# Side-chain swaps in a minibinder against a Curtobacterium Lsr2 family protein

The target was an Lsr2 family protein from Curtobacterium.

Target sequence: MAQKVTTHLVDDLTGDTIEDGHGRTITFGFDGAHYEIDLTDDNADALREAFSDYIAAARKVTGRSGRTSTSTSSAPKRGNSEELAKIREWANANGHEVSSRGRISQAVRDAYDAAH

Starting minibinder: SAEAQMVIRLFENLYWIQDRLEVTAREIAAAKRRGASEREYEKYRRRLQRYARHLDRIEAFARRVRNEKARRKQLRMVADNRARIRRLMRMLQ

Modelled complex:
Amino acid sequence: MAQKVTTHLVDDLTGDTIEDGHGRTITFGFDGAHYEIDLTDDNADALREAFSDYIAAARKVTGRSGRTSTSTSSAPKRGNSEELAKIREWANANGHEVSSRGRISQAVRDAYDAAH
Amino acid sequence: SAEAQMVIRLFENLYWIQDRLEVTAREIAAAKRRGASEREYEKYRRRLQRYARHLDRIEAFARRVRNEKARRKQLRMVADNRARIRRLMRMLQ
């Protein structure tokens, strides 16, 4: 006989039960320490808002540089592929880590276009 | 450069708010179809007010961007997101 156990996250800030699919675990660092917190979607959005001014003003430190130096040539090269590589290199040089396989966000593309 | 880093982050926040407003618009439409409670509507109003405050802060940073092309686009996106918030607030009246 199989028994199914359902568990729910609890919002660490308020103590409320988090309904499945309506919350997430957030990690962050502050002052040399790392933290993890379970939040409802609304409280996670509020945390993001609270950090937004500081993140916008801050310089991002490129701490995981070994991984960002991996080859970006993994598929047959095309003209578009070469332009994407330039965008990735520029973003990484400006403190925004872009994975070699990830899509380049519209935010990064717009920033690149404005600078070039 | 420090300005380039800020410009990237401001665009990230603007697109994040845009995406959140798309999700919120669908949730509000569904809530209206269900006949959702005033308590649920008030939750949406508080969320939208948070985004409006976030846009105010983004605008303050964007005005300091020296690159004219980036500054103009970011301020335009602020205005577009504010207009979307106003429309959603009207749906919650």
């Amino acid at each position: 006989m199989a028994q199914k156990v359902t568990t729910h996250l609890v919002d660490d800030l308020t103590g409320d039960t988090i309904e499945d699919g309506h919350g997430r675990t957030i990690t962050f660092g502050f002052d040399g320490a790392h933290y993890e917190i379970d939040l409802t979607d609304d409280n996670a959005d509020a945390l993001r808002e609270a950090f937004s001014d500081y993140i916008a003003a801050a310089r991002k430190v490129t701490g995981r540089s070994g991984r960002t130096s991996t080859s970006t040539s993994s598929a047959p090269k095309r003209g578009n592929s070469e332009e994407l590589a330039k965008i990735r290199e520029w973003a990484n040089a400006n403190g925004h880590e872009v994975s070699s396989r990830g899509r380049i966000s519209q935010a990064v593309r717009d920033a690149y276009d404005a600078a070039h | 450069s420090a300005e380039a880093q800020m410009v990237i982050r401001l665009f990230e926040n603007l697109y994040w708010i845009q995406d959140r407003l798309e999700v919120t618009a669908r949730e509000i439409a569904a809530a209206k179809r269900r006949g959702a409670s005033e308590r649920e509507y008030e939750k949406y109003r508080r969320r939208l007010q948070r985004y409006a405050r976030h846009l105010d802060r983004i605008e303050a940073f964007a005005r300091r961007v020296r690159n004219e092309k980036a500054r103009r686009k970011q301020l335009r996106m602020v205005a577009d997101n504010r207009a979307r918030i106003r429309r959603l607030m009207r749906m919650l009246q």

All structures and changes in binding described here came from computation, not from measurement.

## Step 1: W16Y/F61N

The W16Y/F61N variant was predicted to bind the target more avidly than the starting design. Trp16, on the binder's first helix, had rested against the target's Asp45 and Arg48. Tyrosine kept the Arg48 contact and hydrogen-bonded to Asp45. On the binder's second helix, Phe61 had lain over target Asp53, Ala56 and Ala57, whereas asparagine stayed against Ala56 and hydrogen-bonded to Asp53.

Each swap gave an aspartate a polar partner, which may explain the gain, though neither could be credited alone. The pair was kept, and this design became the reference, the best so far.

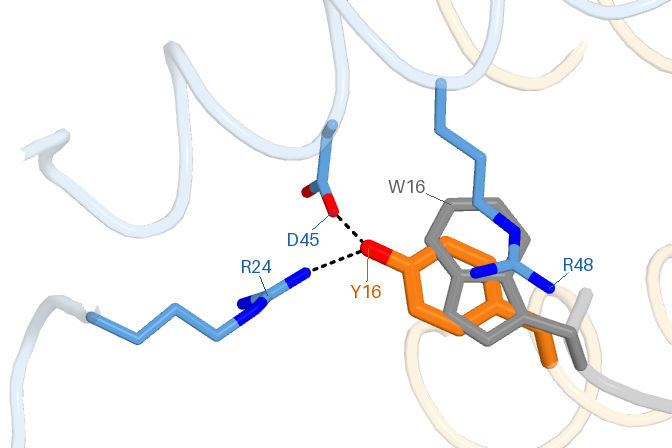
W16Y beside target Arg24, Asp45 and Arg48, with the old side chain in gray, the new one in orange and the target's residues in blue. In every panel, a dashed line is a polar contact in that particular model; the discussion ignores those that don't recur across predictions.

## Step 2: Y15W

According to the model, Y15W likely had little effect on binding. The binder's Tyr15, on the first helix, lay against Gln106, Ala107 and Asp110 of the target's last helix and hydrogen-bonded to Asp110. Tryptophan lost the packing against Asp110 but preserved the rest, including the hydrogen bond. Both side chains are large aromatics with a hydrogen-bond donor, which probably made them interchangeable. The reference kept Tyr15.

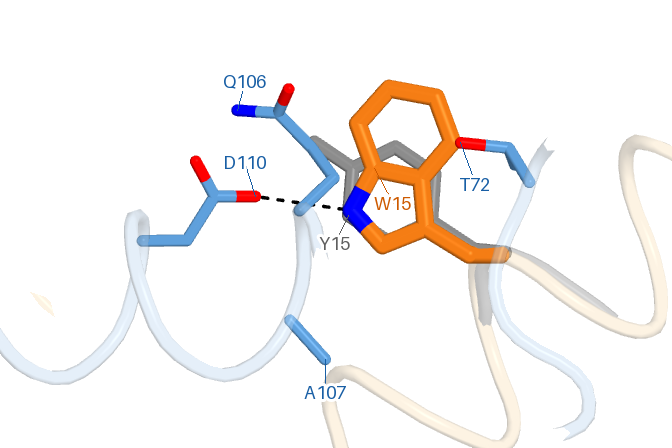
Y15W with target Thr72, Gln106, Ala107 and Asp110.

## Step 3: Y15V

Predicted binding after Y15V was far weaker. The model could not place this variant on the target with any certainty, so there were no new contacts to inspect. Valine is short, cannot hydrogen-bond through its side chain and is less at home in a helix. It presumably could not replace the ring's contacts along target Gln106, Ala107 and Asp110, and it was dropped.

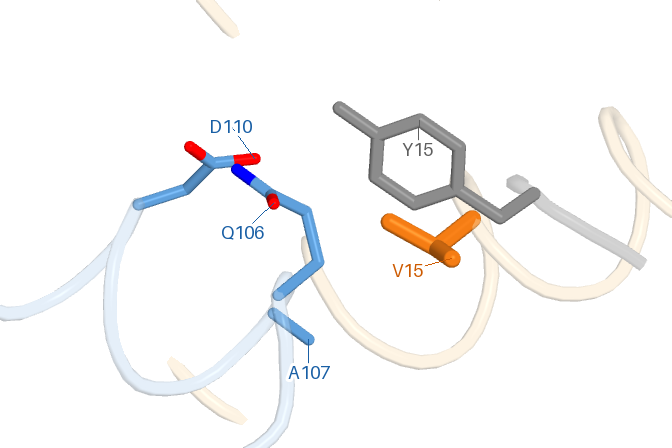
Y15V with target Gln106, Ala107 and Asp110.

## Step 4: Y15N

Versus the reference, the Y15N variant was probably the weaker binder. The binder's Asn15 only grazed target Gln106 and Ala107, and the bond to Asp110 was gone. Asparagine can donate a hydrogen bond, but apparently lacked the reach and surface needed here. Taken together, the swaps at this position suggested a need for a large ring with a donor on it. Tyr15 stayed.

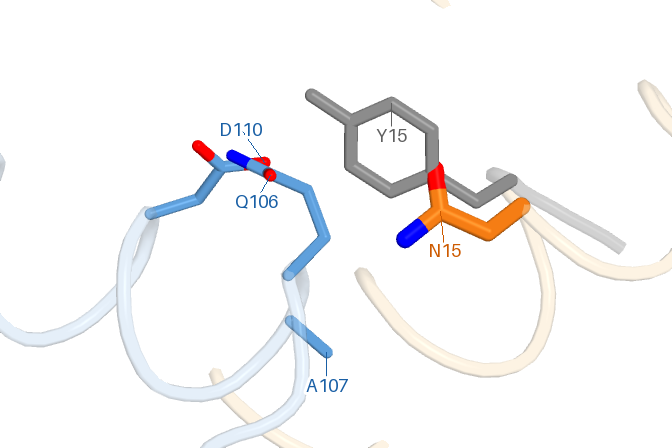
Y15N with target Gln106, Ala107 and Asp110.

## Step 5: Y16N/H54R

The Y16N/H54R variant was expected to bind less avidly than the reference. At binder position 16, asparagine lost the hydrogen bond to target Asp45 and hardly reached Arg48. His54, on the binder's second helix, had fitted against target Arg48, Glu49 and Ser52 and hydrogen-bonded to Ser52. Arginine there merely brushed Glu49, despite their opposite charges.

The binder also moved on the target, and its Gln5, Met6 and Arg9 lost contacts. Removing two rings from the same patch may have loosened the fit, but the blame could not be divided. Neither swap was kept.

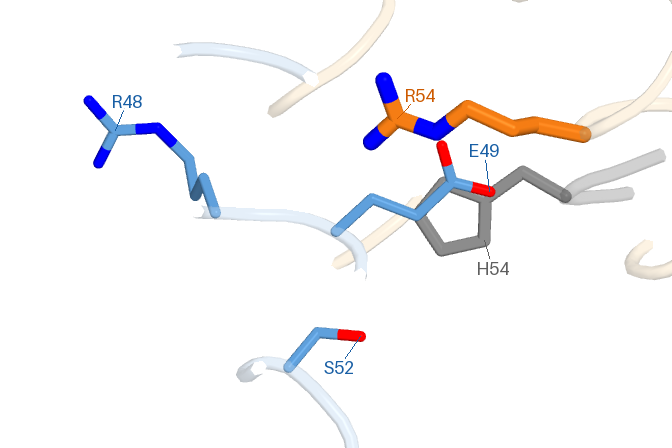
H54R with target Arg48, Glu49 and Ser52.

## Step 6: R20Y/N67F

From what the model said, R20Y/N67F likely diminished binding by a wide margin. Arg20, on the binder's first helix, had formed a salt bridge with target Asp45. Asn67, in the loop before the binder's third helix, had hydrogen-bonded to the backbone of target Ala114.

Tyrosine has no positive charge and phenylalanine has no polar side-chain group, so both interactions were plausibly at risk. No reliable bound arrangement emerged, however, and either swap could have been responsible. Both were discarded.

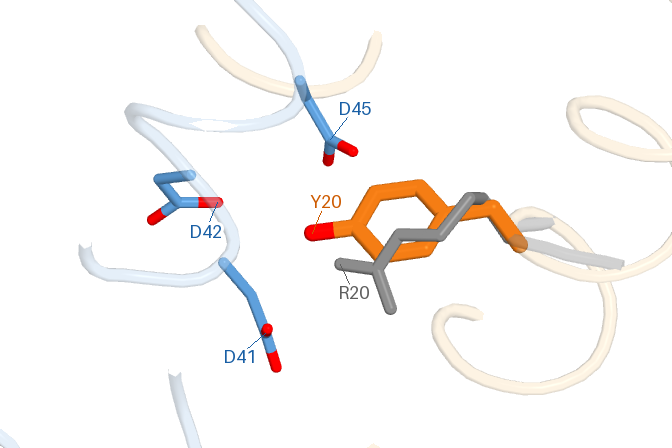
R20Y, with the variant laid onto the earlier design's pose, beside target Asp41, Asp42 and Asp45.

## Step 7: E12H

Binding after E12H was computed to be weaker. Glu12, on the binder's first helix, had hydrogen-bonded to target His96 and sat against Ala107. Histidine lost that bond and made only glancing contact with target Ser52 and Ala107.

Other contacts were reshuffled. The binder's Arg50 gained a salt bridge with target Asp45, for example, while its Met6 left target Ala56. A flexible carboxylate seemed a better partner for His96 than another imidazole, and Glu12 remained.

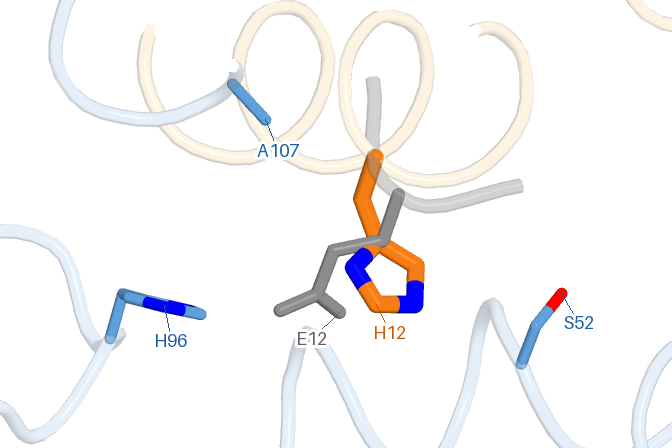
E12H with target Ser52, His96 and Ala107.

## Step 8: Y16R

Compared with the reference, the Y16R variant was probably the poorer binder. The binder's Tyr16 had linked target Asp45 and Arg48, but arginine found no lasting partner, and the binder settled in a different position. Its Gln5, Met6 and Arg9 lost contacts as well.

Arginine might look attractive next to Asp45, but the target's Arg24 and Arg48 were also nearby. Charge repulsion and the loss of the ring could both have contributed. The swap was not retained.

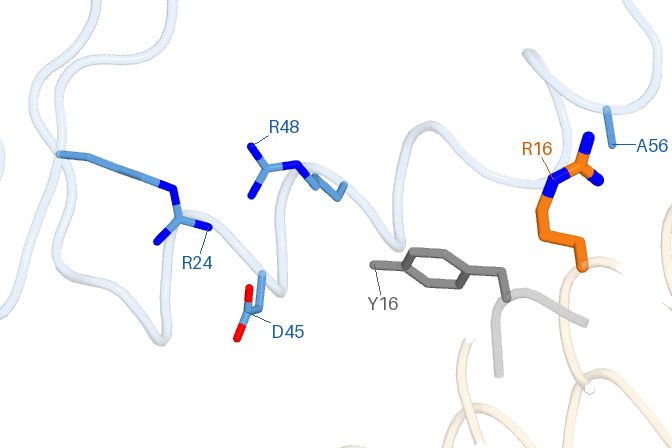
Y16R with target Arg24, Asp45, Arg48 and Ala56.

## Step 9: R9N

The R9N variant was predicted to bind far more avidly than the reference. Arg9, on the binder's first helix, had touched target Ile55 and hydrogen-bonded to His96, but it also sat near the like charge of Lys60. Asparagine nestled against target Ala56 and hydrogen-bonded to the backbone of Ile55, Ala56 and Ala58, where a target helix gives way to a loop.

Backbone carbonyls at the end of a helix lack their usual partners, and a small amide is well suited to supplying them. Removing the positive charge probably helped too, and the binder's Glu12 now formed a salt bridge with target Lys60. Some contacts changed elsewhere, notably those of the binder's Gln5, which moved to target Ala57 and Arg59. R9N was carried into the new reference.

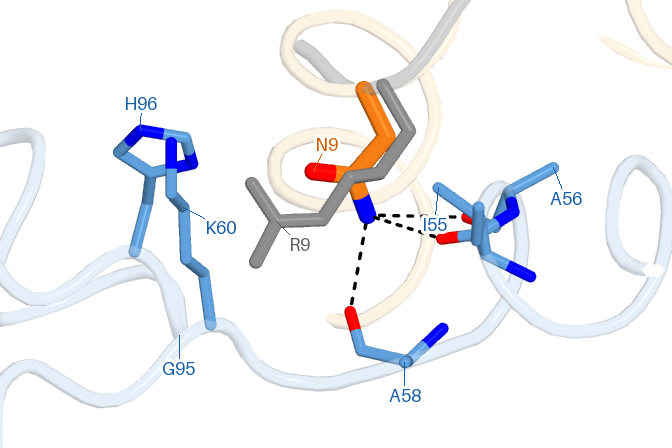
R9N with target Ile55, Ala56, Ala58, Lys60, Gly95 and His96.

## Step 10: Y16L

The model indicated that Y16L likely diminished binding. Leucine at binder position 16 still leaned on target Arg48 but could not hydrogen-bond to Asp45. The binder's Arg20 also ended up near the like charge of target Arg24.

Hydrophobic contact alone appeared insufficient. Unlike asparagine, arginine or leucine, tyrosine offered both a flat face for Arg48 and a hydroxyl for Asp45, and it stayed in the reference.

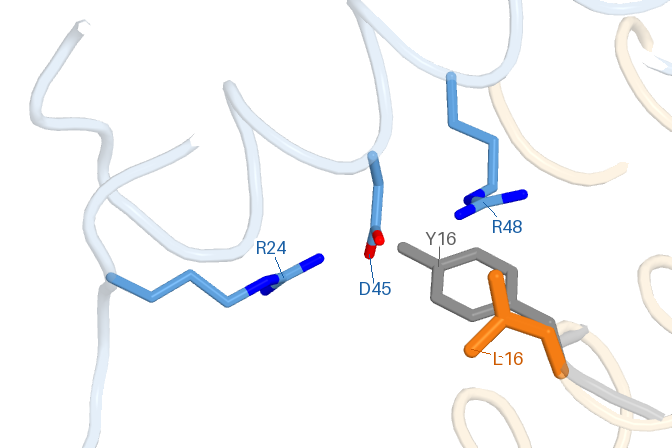
Y16L with target Arg24, Asp45 and Arg48.

## Step 11: N13Q

Modelled binding after N13Q was stronger. Asn13, on the binder's first helix, had hydrogen-bonded to target Arg48. Glutamine, longer by one methylene, instead lay against target Ser52 and bonded to both its side chain and its backbone.

The binder's Tyr16 meanwhile gained a hydrogen bond to Arg48 and closer contact with Asp45, although its His54 gave up a bond to Ser52 and its Arg20 lost some contact with Asp45. The extra reach seemed to allow a better pairing of polar groups across this patch. N13Q joined the reference.

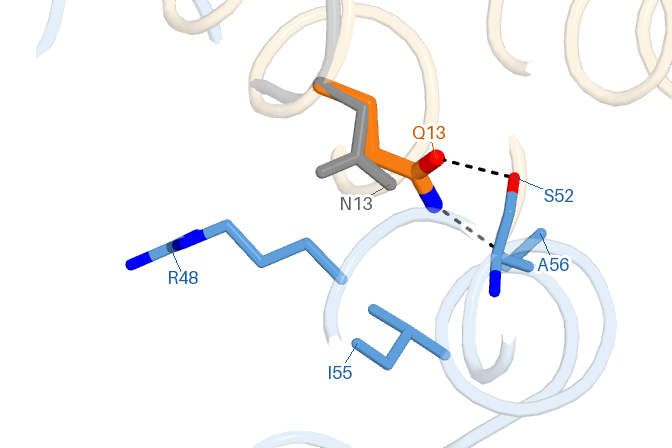
N13Q with target Arg48, Ser52, Ile55 and Ala56.

## Step 12: Q18R/A79R

Versus the reference, the Q18R/A79R variant was probably an equally good binder. Position 18 on the binder's first helix and position 79 on its third had no persistent contact with the target before or after. The binder's Arg20 regained some contact with target Asp45, to no evident benefit. The added charges were presumably too remote to matter, and neither was kept.

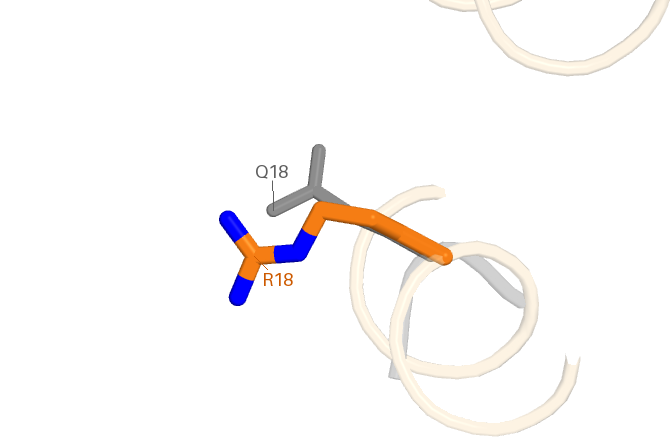
Q18R, with no target residue close enough to be drawn.

## Step 13: N9V/F11M

The N9V/F11M variant was expected to bind less avidly than the reference. Valine at binder position 9 touched target Ile55 but lost the backbone hydrogen bonds that asparagine had made. Methionine at position 11, on the same helix, covered the same target residues as phenylalanine had: Ala107, Asp110 and Ala111. The salt bridge from the binder's Glu12 to target Lys60 also disappeared.

These contacts pointed toward N9V as the costlier swap, but without single variants F11M could not be cleared. Both were left behind.

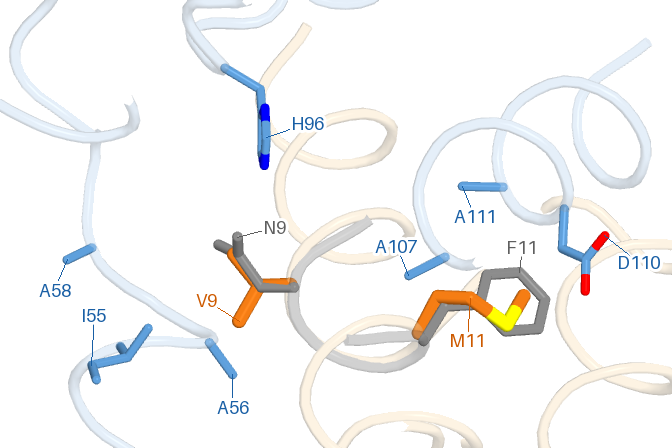
F11M and N9V with target Ile55, Ala56, Ala58, His96, Ala107, Asp110 and Ala111.

## Step 14: N9R/H54S

Going by the model, N9R/H54S likely diminished binding greatly. Back at binder position 9, arginine lost the bonds to the target backbone and only skimmed His96. Serine at binder position 54 no longer reached target Arg48 and Glu49. The binder's Met6 and Leu10 came away from target Ala56, and its Glu12 lost the bridge to Lys60.

Since R9N alone had brought a large predicted gain, reversing it plausibly explained much of this loss. The share due to H54S was unknown. The reference stood.

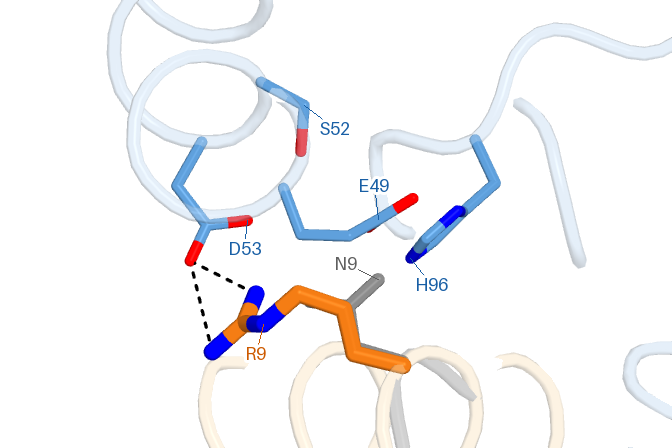
N9R, with the old binder laid onto the new pose, beside target Glu49, Ser52, Asp53 and His96.

## Step 15: Q49R

Predicted binding after Q49R was about the same. Position 49 lay on the binder's second helix, next to the interface residue Arg50, yet neither glutamine nor arginine engaged the target consistently. The binder's Glu12 gained a little contact with target His96, with no clear payoff. The swap was not adopted.

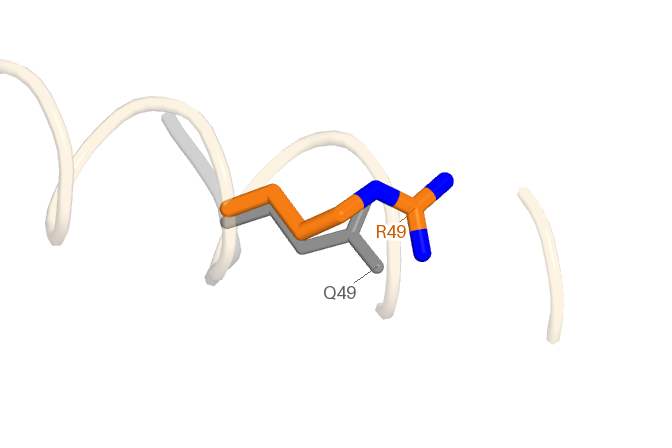
Q49R, with no target residue near enough to be shown.

## Step 16: V23E

Next to the reference, the V23E variant was probably just as good a binder. Neither valine nor glutamate at this position on the binder's first helix held any contact with the target, which likely explained why such a large chemical change made so little difference. Val23 was retained.

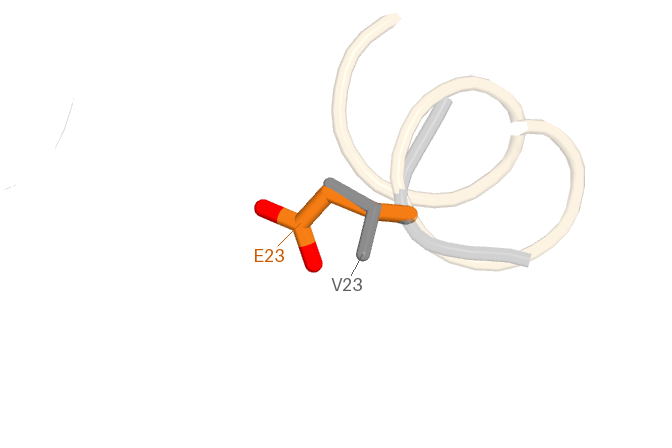
V23E, with no target residue close enough to appear.

## The resulting design

The best design was the one from step 11, carrying R9N/N13Q/W16Y/F61N. It was predicted to bind far better than the starting design, and its interface was modelled with confidence.

Final minibinder: SAEAQMVINLFEQLYYIQDRLEVTAREIAAAKRRGASEREYEKYRRRLQRYARHLDRIEANARRVRNEKARRKQLRMVADNRARIRRLMRMLQ

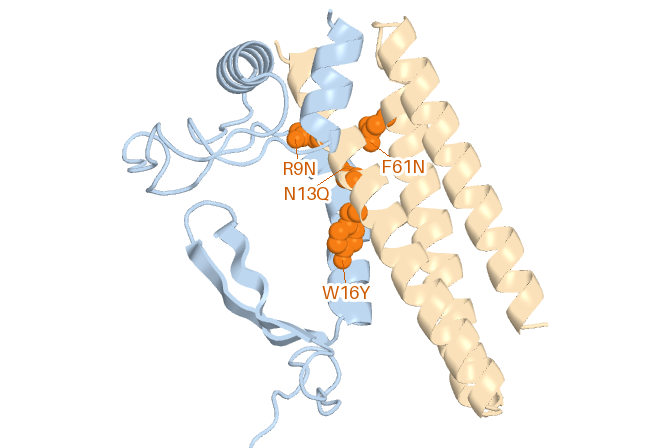
The whole final complex, with the target in pale blue, the binder in pale orange and the side chains that differ from the start as orange spheres.

## What this target wants from a binder

The predictions favored an interface carried largely by the binder's first helix. Position 9 did best with a small neutral amide bonding to the target backbone at Ile55, Ala56 and Ala58. Glutamate at 12 suited target His96 and Lys60, and glutamine at 13 reached Ser52. Position 15 wanted a large aromatic donor for target Asp110, either tyrosine or tryptophan, while 16 did best with tyrosine spanning Asp45 and Arg48.

Other features were seen in the model but not tested singly. The binder's Ile8 and Phe11 supplied hydrophobic contact around target Trp90, Ala107 and Ala111. Its Arg20, Arg47, Arg50, Arg53 and Arg57 paired with the acidic stripe of target Asp42, Asp45, Glu49 and Asp53. The binder's His54, Asn61 and Asn67 added packing or hydrogen bonds.

The predictions argued against arginine at binder positions 9 and 16, both near positive target residues, and against histidine at 12 or non-aromatic replacements at 15 and 16. Adding charge away from the interface, at binder positions 18, 23, 49 and 79, brought no predicted benefit.